Designing a minibinder against [ribosomal protein bS18]-alanine N-acetyltransferase

The target is [ribosomal protein bS18]-alanine N-acetyltransferase from Actinomycetota.

Target sequence: MIAYRAMSALDIPVVVSLERAIFKVDPWSVAQFKEEIAAVGKTRHYLVAESDREIVAYAGACVIAKGEVGDIHTLAVIPEFRGQGIGRHLLTELITWIEGQGAPAVMLEMRTGNVEAEPLYRSFGFEFIHTRKSYYAPGVDAVVMRKDFTVSA

Starting binder: MKEETEKELKKLFGEGGFKLRYPALRIKELAIKSGVYADLMEELIDYFPRMKEEDRIEIMRLLLELVKDISKEEKEEIRNKIKEILEKYKK

Co-folded model of the target and the binder:
Amino acid sequence: MIAYRAMSALDIPVVVSLERAIFKVDPWSVAQFKEEIAAVGKTRHYLVAESDREIVAYAGACVIAKGEVGDIHTLAVIPEFRGQGIGRHLLTELITWIEGQGAPAVMLEMRTGNVEAEPLYRSFGFEFIHTRKSYYAPGVDAVVMRKDFTVSA
Amino acid sequence: MKEETEKELKKLFGEGGFKLRYPALRIKELAIKSGVYADLMEELIDYFPRMKEEDRIEIMRLLLELVKDISKEEKEEIRNKIKEILEKYKK
Repeated sequence: MIAYRAMSALDIPVVVSLERAIFKVDPWSVAQFKEEIAAVGKTRHYLVAESDREIVAYAGACVIAKGEVGDIHTLAVIPEFRGQGIGRHLLTELITWIEGQGAPAVMLEMRTGNVEAEPLYRSFGFEFIHTRKSYYAPGVDAVVMRKDFTVSA
Repeated sequence: MKEETEKELKKLFGEGGFKLRYPALRIKELAIKSGVYADLMEELIDYFPRMKEEDRIEIMRLLLELVKDISKEEKEEIRNKIKEILEKYKK
């Protein structure tokens, strides 16, 4: 029912349309998505989820260099498809990729009060580490969360 | 050199502007590539959204210079300029 695949440059127009619908305050541009996709296979890993050939979710991660902390850059599921495990599947794939790139940990940032996403991240072992004041807009803070990977015995 | 830096700046601040999270990702990438210590990188990310536009542009210009093959003395001078700008917003 839901198919997962790598995001390509051909997906960007649809993904930007979804981005603008989901993130009213701070959507990424076509140019910004192009920059991320150009680095897939090197420092980025980007995915889409499809239902009946329509993109219903997307996500992306980054590891700049081996040994550096990885980042979840974005994760979004359209409202009609939430609560079906799509976000969990995408997050699992991104975290697995980040660990495979040699990162000791993974970080993400989200708006303070994102009650829909926080329980998901905590279930993966993300913990709060920092607040970025007015990060998204005046008075709209971000929380930074971090998951450490298990050290080899 | 000047043209390359201006081209990179246009990519970062293009139509609709940088606005928030994407510049933070770029700051992180440049800081890692240039060897800027984690403390300075985190401060830049924290204060960048509150900076005036001209200071944001100057920060990105300085980071783009810092990734070039330049002397230790030149890198330290650039780091000091970055810190001077940050101090304007740390109060």

All structures and outcomes here are computed predictions, plausible but untested by experiment.

1. Leu20Asp puts an acid in a binder loop, where leucine rests on target Tyr135. Predicted binding stays about level with the start, which remains the working design. The pose shifts and Asp20 lies near the like-charged target Asp26; new contacts from binder Leu12 to target Ala31 and Gln32 may compensate.

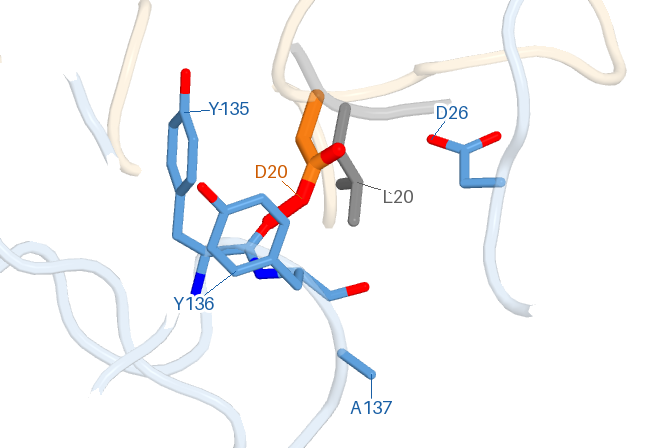
Leu20Asp, with the old side chain gray, the new one orange, and target residues including Asp26 and Tyr135 blue. Each close-up shows one of several predicted models, with close polar atoms joined by dashes; a bond that most other predictions lack is treated as absent in the text.

2. Arg21His and Lys28Glu alter helix 2, where Arg21 contacts target Asp26 and Tyr136, and Lys28 forms a salt bridge with target Asp71. This mutant is predicted to be a far worse binder. No reliable pose emerges. Glu28 may repel Asp71, but either substitution could contribute.

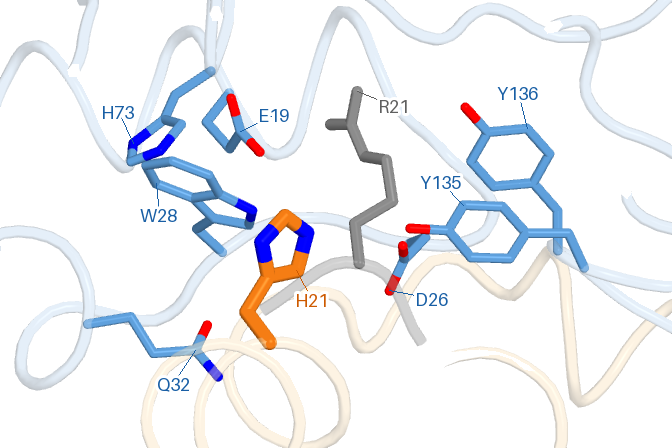
Arg21His laid onto the earlier pose, near target Asp26, Trp28 and Tyr136.

3. Lys28His and Glu42Trp replace the salt-bridge partners of target Asp71 and Arg132, on binder helices 2 and 3 respectively. We'd expect binding far weaker than the working design's. The mutant cannot be placed with confidence, plausibly because both charge pairs are gone.

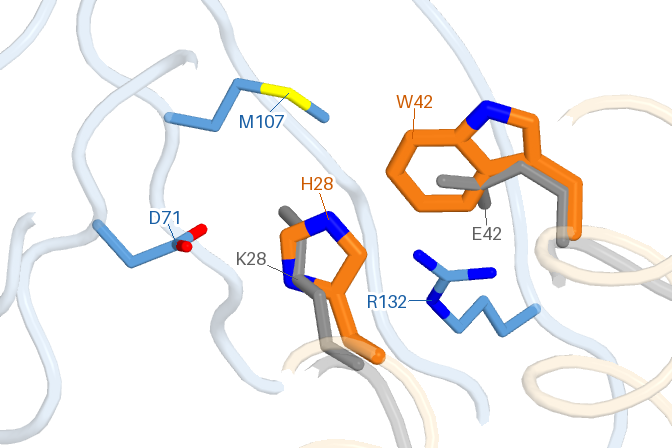
Lys28His and Glu42Trp laid onto the earlier pose, near target Asp71, Met107 and Arg132.

4. Tyr22Val removes a helix 2 ring lying against target Trp28, Gln32 and Glu36, while Lys28His replaces the partner of target Asp71. Against the working design, modelled binding is much weaker. The pose is uncertain, and lost packing and lost charge are both reasonable suspects.

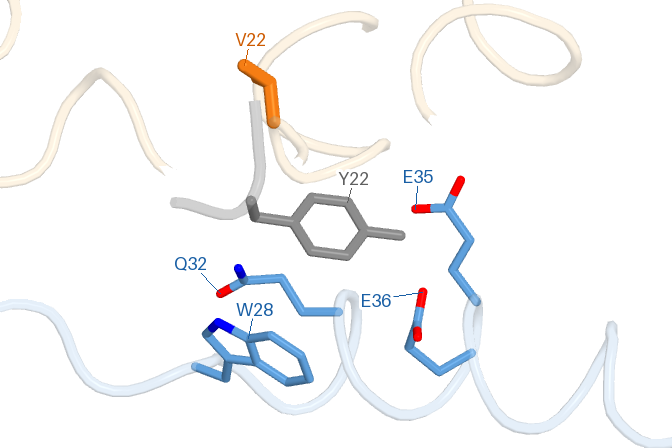
Tyr22Val beside target Trp28, Gln32, Glu35 and Glu36.

5. Leu20Phe enlarges the loop residue on target Tyr135, and Asp46Glu lengthens the helix 3 acid that engages target His130 and Arg132. According to the model, binding is essentially unaffected, and neither is kept. Phe20 spreads over target Tyr135, Tyr136 and Ala137, whereas Glu46 only grazes Arg132, so gain and loss may cancel.

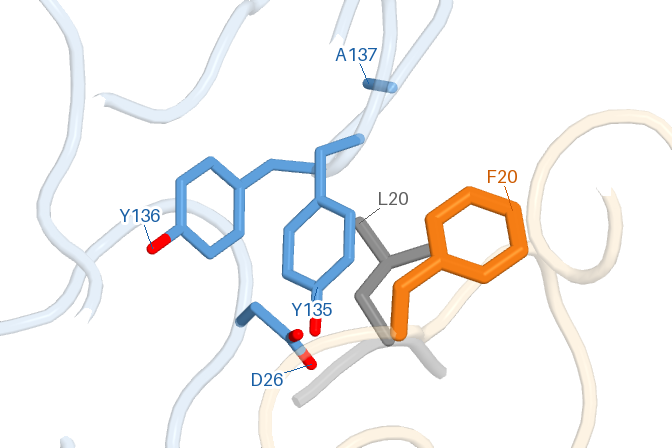
Leu20Phe beside target Asp26, Tyr135, Tyr136 and Ala137.

6. Leu9Ile in helix 1 and Arg26Lys in helix 2 change residues with no lasting target contact. They make the predicted interaction stronger, and both enter the working design. In a shifted pose, Ile9 brushes target Ala137, and Lys26 takes over from binder Lys11 in pairing with target Glu35. That pairing may help, though neither substitution is tested alone.

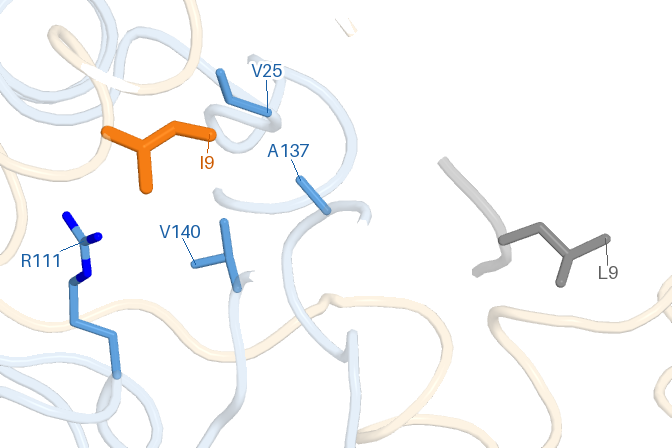
Leu9Ile near target Val25 and Ala137, with the old binder laid onto the new pose.

7. Leu20Asn changes the loop residue now touching target Trp28 and His73; Ala38Arg changes a helix 3 residue without a steady partner. Predicted binding improves, and both are carried forward. The pose shifts: Asn20 hydrogen-bonds to target Gln32 and the Pro27 backbone, and the neighboring binder backbone bonds to that of target Tyr135 and Tyr136. Arg38 pairs with target Glu68. Either set of contacts could explain the gain.

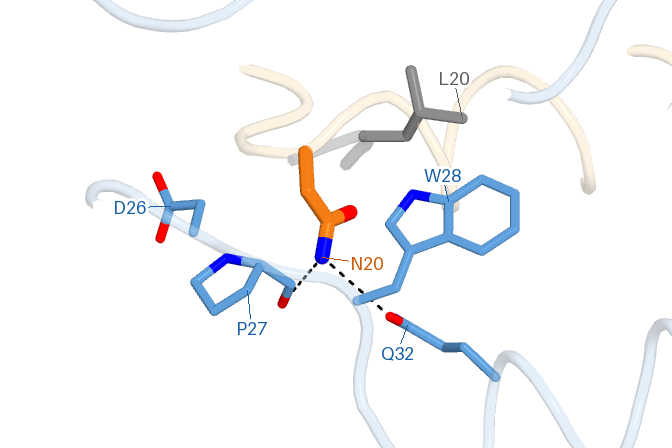
Leu20Asn near target Pro27, Trp28 and Gln32, with the old binder laid onto the new pose.

8. Asn20Asp charges the loop residue bonded to target Pro27, Trp28 and Gln32; Ala31Leu enlarges a helix 2 residue with no steady contact. The prediction is a worse binder. Leu31 stays unengaged, and Asp20 merely skims target Asp26. Unlike asparagine, aspartate has no side-chain hydrogen-bond donor, which probably matters in this pose.

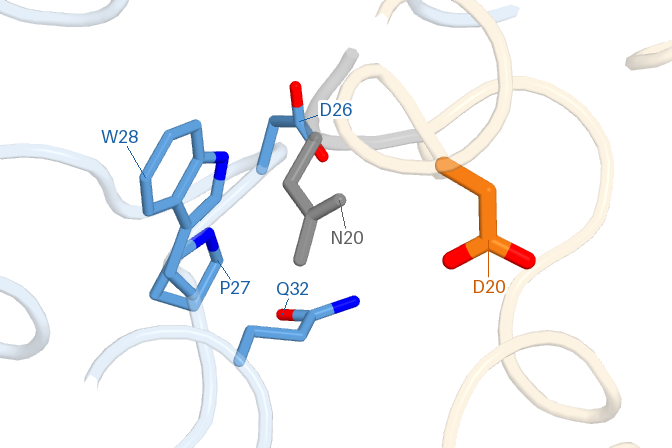
Asn20Asp beside target Asp26, Pro27, Trp28 and Gln32.

9. Ile45Glu puts an acid where helix 3 packs against target Arg132 and Tyr135. For this mutant, we'd expect far weaker binding. Glu45 forms a salt bridge with Arg132, but both it and binder Phe18 lose contact with Tyr135. An added charge pair apparently cannot replace nonpolar packing here.

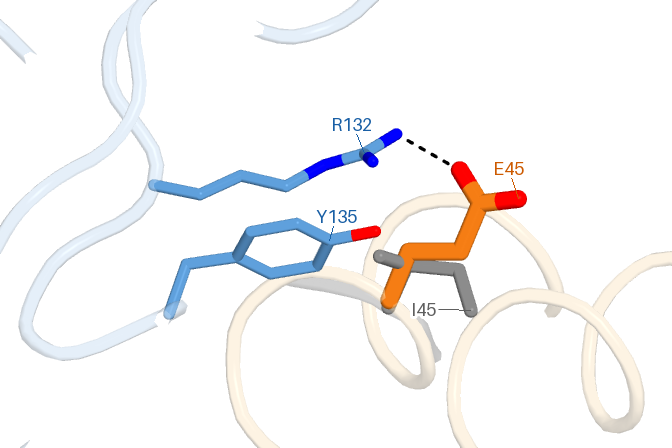
Ile45Glu beside target Arg132 and Tyr135.

10. Arg38Phe replaces the residue contacting target Glu68 and Val69, and Ile45Asp the one against target Arg132 and Tyr135. Compared with the working design, the mutant is predicted to bind much more weakly. It has no trustworthy pose. The result fits a penalty for acid at position 45, though Phe38 may contribute.

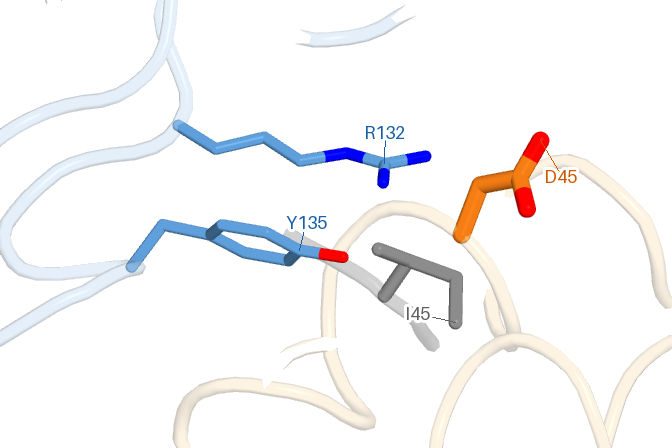
Ile45Asp beside target Arg132 and Tyr135.

11. Lys26Arg restores arginine near the like-charged target Arg44, and Arg38Pro replaces the partner of target Glu68. The model leaves binding about the same, and neither is adopted. Arg26 pairs with target Glu35, while Pro38 loses contact. The shifted pose adds helix 1 contacts with target Ala31 and Gln32, perhaps making the Glu68 bridge dispensable.

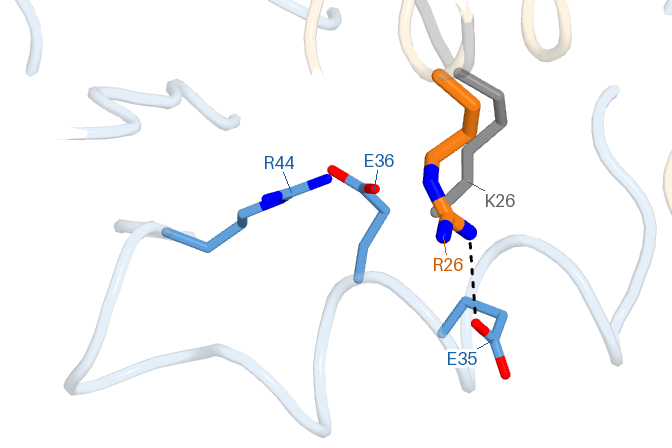
Lys26Arg beside target Glu35, Glu36 and Arg44.

12. Leu25Phe enlarges the helix 2 residue against target Trp28 and His73; Lys28Arg changes the base now bridging target Asp71 and Glu109. The predicted interaction is neither stronger nor weaker, so the working design stands. Although the pose shifts, Phe25 keeps both partners and Arg28 keeps Asp71. Preserving hydrophobicity and positive charge seems sufficient.

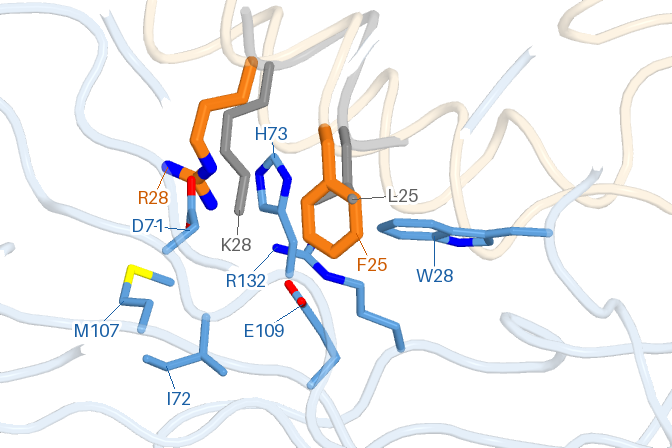
Lys28Arg and Leu25Phe near target Trp28, Asp71, His73 and Glu109.

13. Lys28Tyr replaces the partner of target Asp71 and Glu109, and Ile32Lys charges a helix 2 residue resting on target Ile64 and Glu68. Predicted binding deteriorates sharply. With no dependable pose, we can only infer a cost from losing the salt bridges, the nonpolar contact, or both.

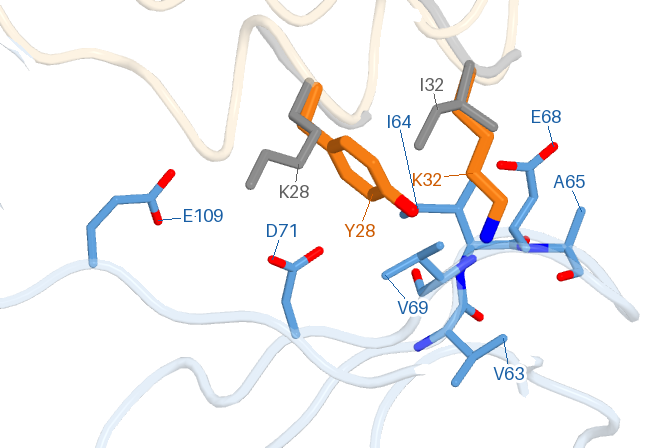
Lys28Tyr and Ile32Lys laid onto the earlier pose, near target Ile64, Glu68, Asp71 and Glu109.

14. Tyr22Asp replaces a ring that covers target Trp28 and Gln32 and hydrogen-bonds to target Glu35 and Glu36. The model points to a far worse binder. Asp22 retains only Gln32. A short acid probably both leaves this surface uncovered and repels the glutamates.

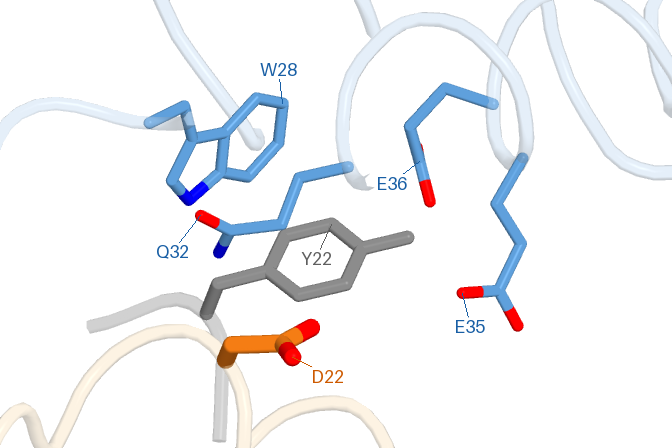
Tyr22Asp beside target Trp28, Gln32, Glu35 and Glu36.

15. Glu15Asp shortens a loop residue that just reaches target Pro138. We'd expect stronger binding, and this mutant becomes the working design. Asp15 has no steady target contact, so nothing direct explains the gain. The pose shifts, bringing binder Lys11 to target Gln32 and binder Phe18 onto target Tyr136, while some loop hydrogen bonds are lost.

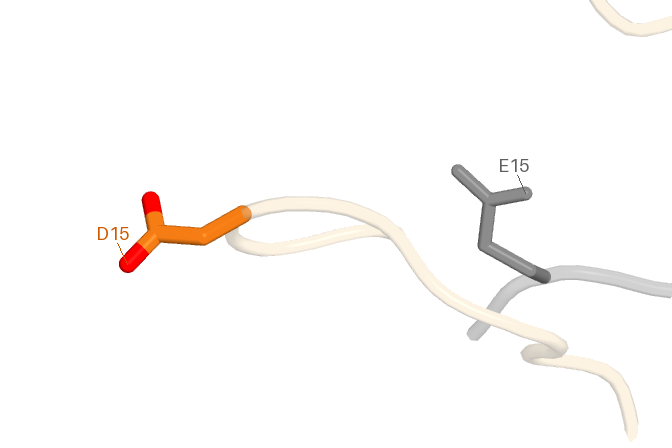
Glu15Asp, with the old binder laid onto the new pose and no target residue near enough to draw.

16. Lys28Asn neutralizes the partner of target Asp71 and Glu109, and Glu42Asp shortens the partner of target Arg132. Against the working design, computed binding is far weaker. Asn28 offers only a hydrogen bond to Asp71, and Asp42 scarcely reaches Arg132. Charge, reach or both probably matter.

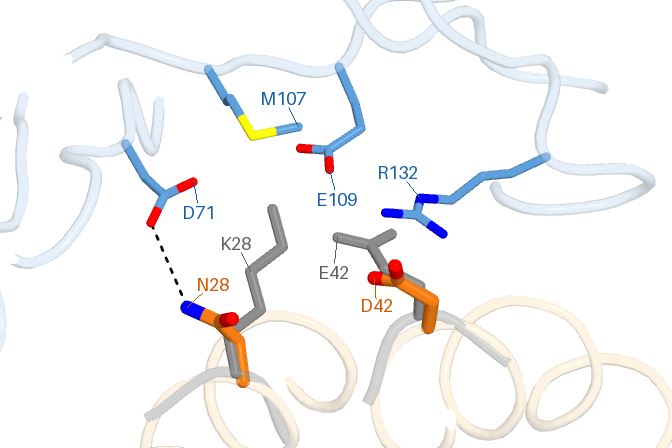
Lys28Asn and Glu42Asp near target Asp71, Glu109 and Arg132.

17. Leu12Ile changes a helix 1 residue whose backbone bonds to target Gln32; Tyr22Phe removes the hydroxyl bonded to target Glu36. According to the model, binding is about unchanged, and neither is kept. Ile12 preserves the backbone bond and Phe22 all the ring's packing, suggesting that the ring matters more than its hydroxyl.

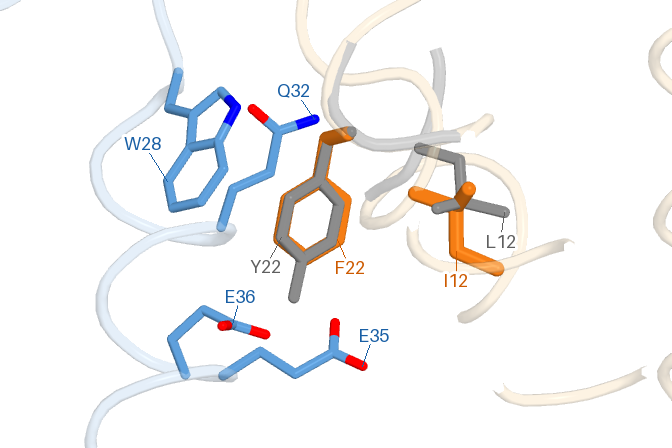
Tyr22Phe and Leu12Ile near target Trp28, Gln32, Glu35 and Glu36.

The best design overall is mutant 15, which carries Leu9Ile, Glu15Asp, Leu20Asn, Arg26Lys and Ala38Arg. It is predicted to bind far better than the start, with a confidently modelled interface.

Final binder: MKEETEKEIKKLFGDGGFKNRYPALKIKELAIKSGVYRDLMEELIDYFPRMKEEDRIEIMRLLLELVKDISKEEKEEIRNKIKEILEKYKK

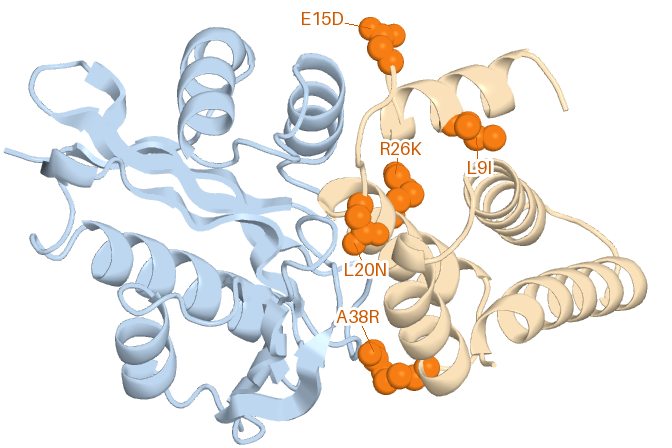
The final complex, with the target pale blue, the binder pale orange, and side chains that differ from the start as orange spheres.

What does this target want? The predictions favor an interface carried by binder helices 2 and 3. Helix 2 does best with an aromatic ring at 22 and a hydrophobic side chain at 25, both against target Trp28, and a long positive side chain at 28 facing target Asp71 and Glu109. The best design also keeps Arg21 among the target's aromatic rings, Glu29 paired with target Arg44, and Ile32 on target Ile64, although none is tested alone.

On helix 3, the predictions favor nonpolar Ile45 against target Arg132, with acids at 42 and 46 that pair with that arginine. In the loop they favor Asp15 and, less certainly, Asn20. They argue against acids at 22 or 45, even where a new salt bridge forms. Removing the positive charge at 28 also looks unwise: every mutant that does so, always alongside another substitution, is predicted to bind far more weakly.